The target is an ATP/GTP-binding protein from an unclassified Chitinophaga, possibly just one domain of it. Its site is a surface of strands and loops, including an edge where a binder strand can pair, and the starting binder is a 63-residue miniprotein with a short strand and three helices. All structures and outcomes here are computed predictions of binding, and none is measured.

Target sequence: MGSALFKGLFYTTAPSGIAVVDVEKAAVIKQILIDSIGRLNDVAVDSRGVVYVSDTRTGKVYRVENEKAILYLENMSGANGLLTVNDDLYVITTNTLYKVNANKKVTKVADGFENGLDGIVMVSPNEFIVSNYTGILYYVKADGSKEVLLDTRADRLMANDISYDSKTKTLYVPVFNRNRIIAYQVK

Starting binder: MEITIDFSNPEDIRAFIEKLRQRPGSLEELAKLASVLRGAANDPDTAARLRAELERVLKERSR

Computed backbone of the complex, before any changes:
Amino acid sequence: MGSALFKGLFYTTAPSGIAVVDVEKAAVIKQILIDSIGRLNDVAVDSRGVVYVSDTRTGKVYRVENEKAILYLENMSGANGLLTVNDDLYVITTNTLYKVNANKKVTKVADGFENGLDGIVMVSPNEFIVSNYTGILYYVKADGSKEVLLDTRADRLMANDISYDSKTKTLYVPVFNRNRIIAYQVK
Amino acid sequence: MEITIDFSNPEDIRAFIEKLRQRPGSLEELAKLASVLRGAANDPDTAARLRAELERVLKERSR
């Protein structure tokens, strides 16, 4: 289940939509309802405070406008990880990474991944690490080409959602059912 | 280079939280990390400890 922080407000998925949590009060102050939820997955917020949420089952992405969730994208099969960069939105689907610009133009950044994409982080301008929940990490280069950084499928070490600390260049990768994470230094 | 942080080990948790205090990323990156950690912990007491420590760091940094 995804979340994002903007100016003291923590946006997270909830059964009926998006819960807005005031960090100082440690309290839910609002819920943004979404009709016909399949499986809400990730939440991203951009520098203007625009909130996006993905629904993996329906392939839809919603954008919050005037405190209401408005259908923004559809046909994003298996929509999962979201990442905002300036006014652009990156959308992870089952096996493809898309970029959606401020004018809602959708372009394919990279494809040909194994099914099961989950998380995305940006580690350099237009370069990303993308996780597959079965235990694969990919590096995606600026030209859309990709390489496998890590494949733990033989050990059944799943790599769910991931996070990145850009100041220390540290990638955090949870290890499912092992009650631990691994921190990798990204060069 | 990789470092494993074992959430069943209190010293690992303490060292991890201290590292976050010394070299904080953006508040947005810290909040995303908190979400990832909550999803990774498989035991309620560990998840509660991590949440409390991370919320403290977030609150300290949001002033």

At the start, binder I3 and I5 pair through their backbones with target A183 and I181. The binder's second helix lies across the neighboring surface, from target L5 and F10 to Y172 and P174.

## Step 1: K32->Y

Binder K32 forms a salt bridge with target D42 and hydrogen bonds to the backbones of target S3 and V43. The calculation disfavors tyrosine here and yields no reliable pose. A neutral ring probably cannot replace a flexible, charged amine that serves both an acid and backbone carbonyls.

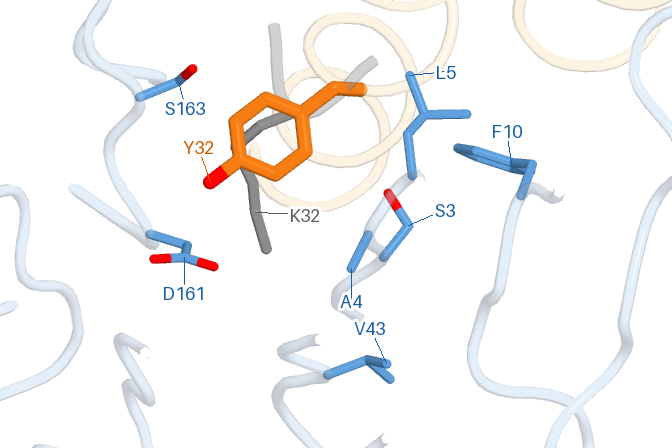
Binder K32->Y near target S3, V43 and D161, with the old side chain gray, the new one orange and target residues blue. The close-ups each come from a single predicted structure, whose polar contacts are dashed; the discussion ignores those that don't recur across predictions.

## Step 2: G25->W and L37->Y

Binder G25, in a loop, grazes target D165 and K167, while L37 in the second helix rests on target I181. With both replaced, the modelled interaction gets weaker and the binder's placement becomes uncertain. Either large ring might crowd its surroundings, and losing glycine could also strain the loop.

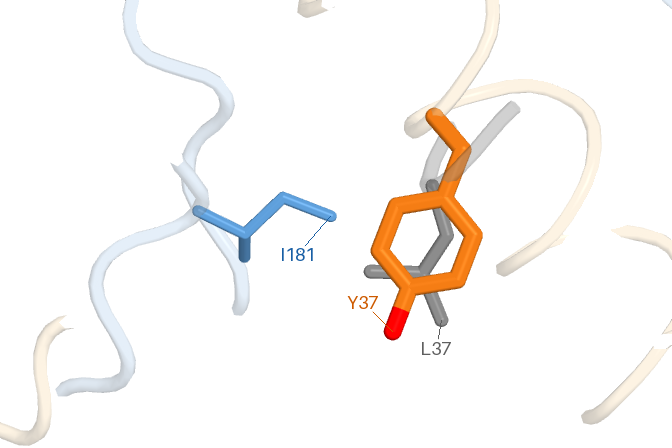
Binder L37->Y beside target I181.

## Step 3: R23->A and A40->E

Binder R23, in the first helix, only brushes target D165, and A40, late in the second helix, sits against target P174. The pair is disfavored by the calculation, with no convincing complex. Glutamate may be too long and charged for the spot against proline, though removing a positive charge near D165 could also contribute.

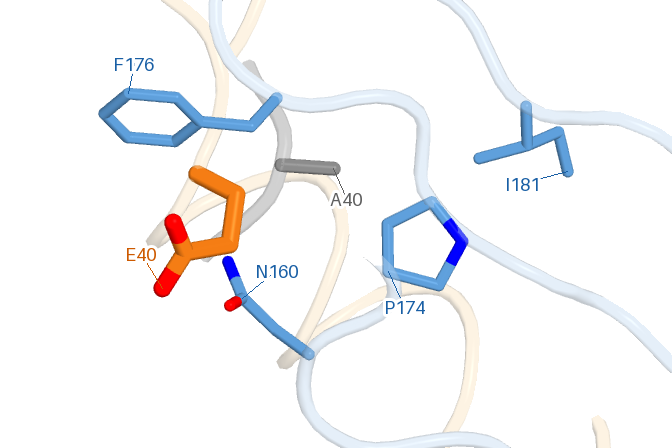
Binder A40->E near target P174, F176 and I181, with the variant laid onto the earlier design's pose.

## Step 4: G25->E and E29->R

Binder G25 lies at the fringe of target D165 and K167. Binder E29 hydrogen bonds to the side chain and backbone of target S166, but also sits close to the like charge of D165. The predicted interaction weakens, and no pose is dependable. Arginine could in principle relieve the repulsion, but it may forfeit the bonds to S166, while the new glutamate brings another acid toward D165.

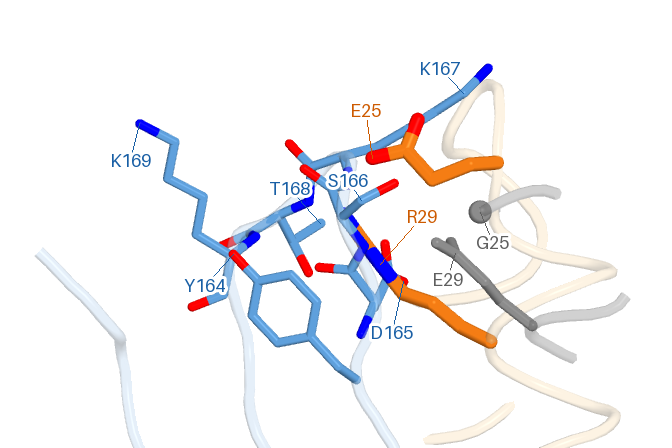
Binder E29->R and G25->E near target D165, S166 and K167, with the variant laid onto the earlier design's pose.

## Step 5: L27->W

Binder L27, early in the second helix, makes only glancing contact with target L5. Tryptophan is disfavored, and the calculation cannot place this variant with confidence. So slight a contact explains little; the ring may instead upset the binder's own packing.

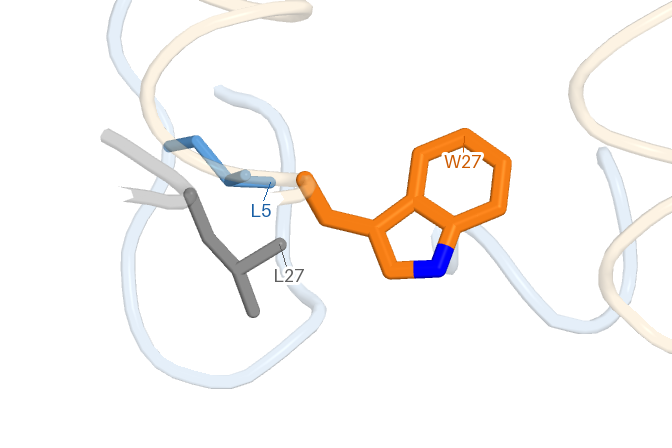
Binder L27->W beside target L5.

## Step 6: T4->F and L27->Q

Binder T4, in the strand, leans on target R180, and L27 just reaches target L5. Together the substitutions weaken the modelled interaction and leave the pose unresolved. Phenylalanine gives up the beta-branching that suits a strand, and glutamine makes a hydrophobic position polar. Either could be responsible.

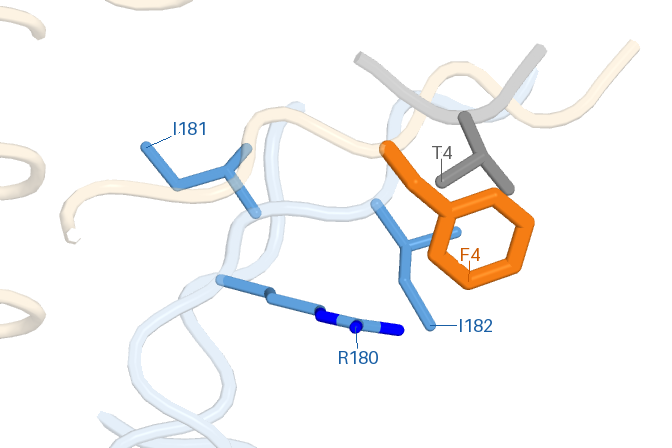
Binder T4->F beside target R180, I181 and I182.

## Step 7: I5->V and A40->T

Binder I5 both pairs with target I181 and packs against it, while A40 touches target P174. The calculation disfavors this variant and finds no trustworthy arrangement. Valine may leave a small gap by I181, and threonine adds a polar, branched side chain that fits helices poorly.

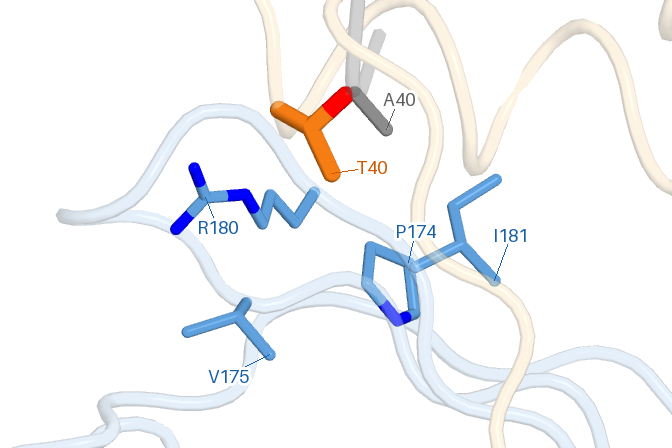
Binder A40->T near target P174, V175 and I181.

## Step 8: I5->M and A31->I

Binder I5 again gives way beside target I181, this time along with A31, which nestles against target L5 and F10. The modelled interaction is weaker, without a well-defined pose. Isoleucine at 31 may hold the helix off the surface, or position 5 may need isoleucine's particular shape, which neither methionine nor valine supplies.

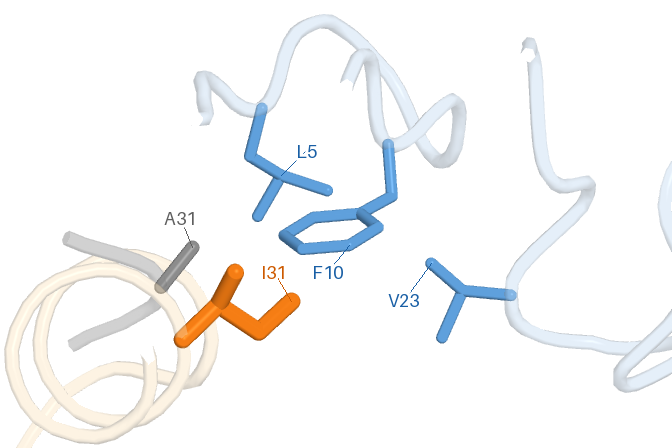
Binder A31->I near target L5, F10 and V23.

## Step 9: T4->Y and A41->Y

Binder T4 contacts target R180, and A41, just past the second helix, skims target N179. The two tyrosines are disfavored by the calculation, which settles on no credible pose. Together with step 6, this hints that rings suit position 4 poorly, but each came with another substitution.

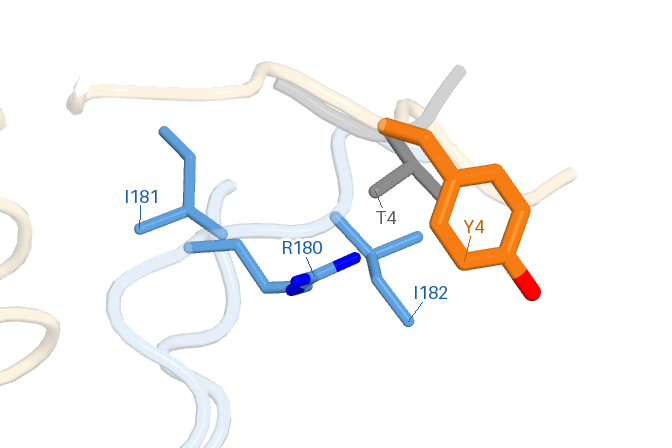
Binder T4->Y beside target R180, I181 and I182, with the variant laid onto the earlier design's pose.

## Step 10: S8->H and R23->L

Binder S8, in the loop after the strand, lightly touches target N179, as R23 does target D165. The predicted interaction gets weaker and the docking is uncertain, so the starting design remains the current lead. Both variants lacking R23 fare poorly, perhaps because its charge helps near D165, though neither isolates it.

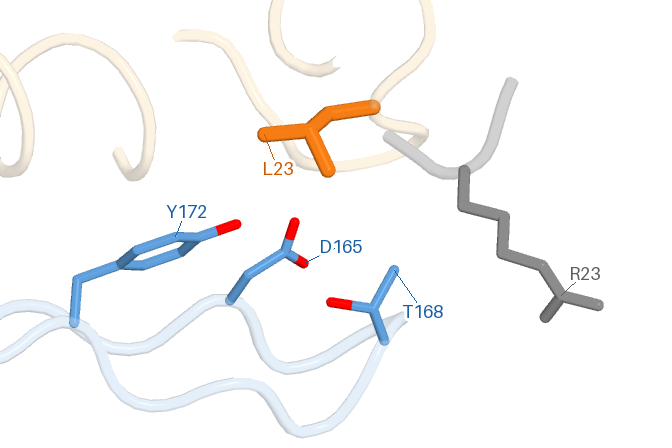
Binder R23->L near target D165, T168 and Y172.

## Step 11: K59->R

Binder K59, in the third helix, hardly reaches target E24. With arginine the modelled interaction gets stronger, and this variant becomes the current lead. R59 packs against target V23, so the gain likely comes from a longer, flatter side chain reaching the surface while keeping a positive charge near E24.

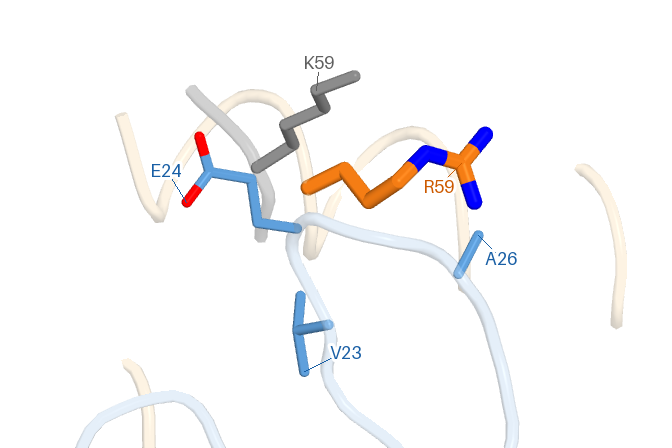
Binder K59->R near target V23, E24 and A26.

## Step 12: A40->S

Binder A40, against target P174, is now changed alone. The calculation disfavors serine and gives no secure pose, so alanine stays. Even an added hydroxyl is costly in the model. With the glutamate and threonine variants, this suggests a snug, nonpolar spot, although alanine's preference for helices may matter too.

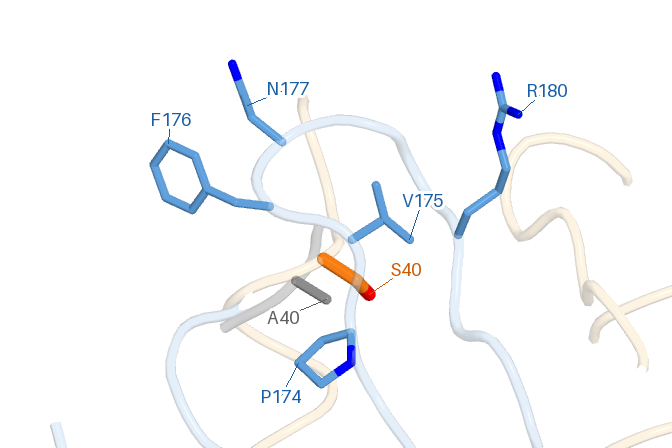
Binder A40->S near target P174, V175 and F176.

## Step 13: E2->P and F7->L

Binder E2 lies on target I182 and Y184. Binder F7 makes a backbone hydrogen bond with target N179 and packs against N179, R180 and I181. This pair is favored by the calculation and joins R59 in the current lead.

P2 keeps the contact with Y184, and L7 retains the backbone bond and the packing on N179 and I181. Binder R38 gains a hydrogen bond to the backbone of target M1, while the binder's own M1 loses its bond with target Q185. The contacts do not readily explain the gain; proline may stiffen the start of the strand, or leucine may fit more easily.

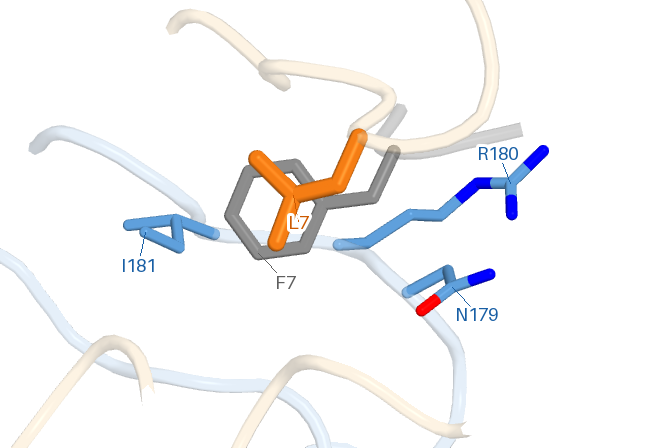
Binder F7->L beside target N179, R180 and I181.

## Step 14: T4->I and E55->L

Binder T4 rests on target R180, while E55, in the third helix, has no lasting contact with the target. The modelled interaction gets much stronger, and both substitutions are carried forward.

I4 still lies on R180, and L55 now packs against target F10. Binder R59 adds a hydrogen bond to the backbone of target E24. Some contacts go: binder A31 with target S3, binder L37 with target I181, and binder R38 with target M1. Leucine plausibly anchors the third helix on a hydrophobic patch, while isoleucine, unlike the rings tried at position 4, keeps the beta-branching. Their shares cannot be separated.

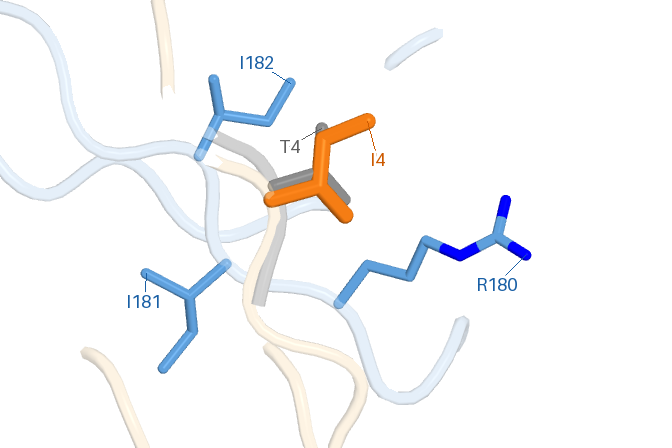
Binder T4->I beside target R180, I181 and I182.

## Step 15: S8->D and P24->G

Binder S8 grazes target N179, and P24, in the loop between the first two helices, grazes target K167. The calculation favors the pair, and both enter the current lead.

D8 hydrogen bonds to N179 and packs against it, while G24 only skirts target D165 and K167. Binder P2 gains contact with target I182, and binder K32 loses contact with target A4. Aspartate is a natural partner for an asparagine amide and may suit this spot better than the bulkier histidine, but glycine could also help by relaxing the loop.

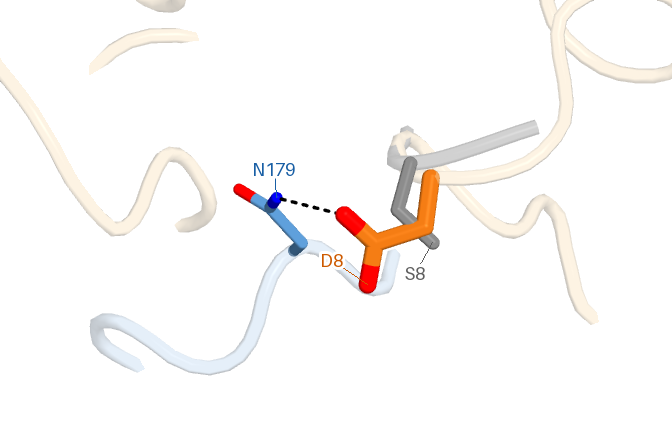
Binder S8->D beside target N179.

## What this target wants

The best design overall comes from step 15 and carries E2->P, T4->I, F7->L, S8->D, P24->G, E55->L and K59->R. Its predicted interaction is much stronger than the starting design's, and its interface is modelled with confidence.

Final binder: MPIIIDLDNPEDIRAFIEKLRQRGGSLEELAKLASVLRGAANDPDTAARLRAELLRVLRERSR

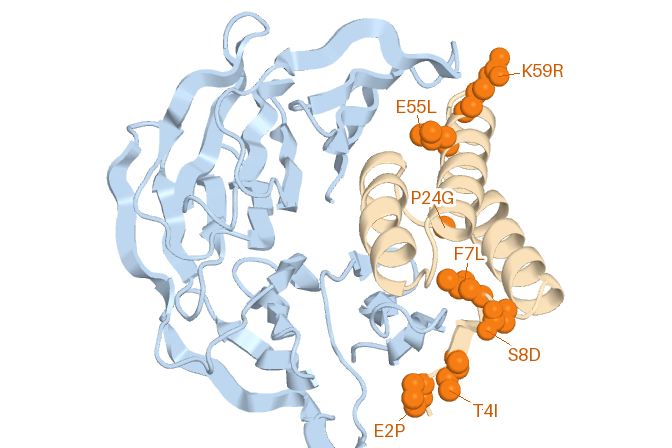
The whole final complex, with the target pale blue, the binder pale orange and side chains that differ from the start as orange spheres.

The predictions favor a binder strand paired with target I181 and A183, with isoleucine at binder positions 4 and 5, followed by leucine at 7 and aspartate at 8 against target N179. In the second helix, they favor keeping K32 for target D42, E29 for target S166, and small, nonpolar A31 and A40 against target L5, F10 and P174. Binder L33 and V36, never varied, cover target Y172. The third helix does best with a hydrophobic side chain at 55 on target F10 and arginine at 59 by target V23 and E24.

The predictions argue against polar side chains at binder 40, a ring in place of K32, and large aromatics at the rim, since every variant introducing one was disfavored. The evidence is firmest for binder positions 27, 32, 40 and 59, which were changed singly; the other preferences rest on paired substitutions or modelled contacts.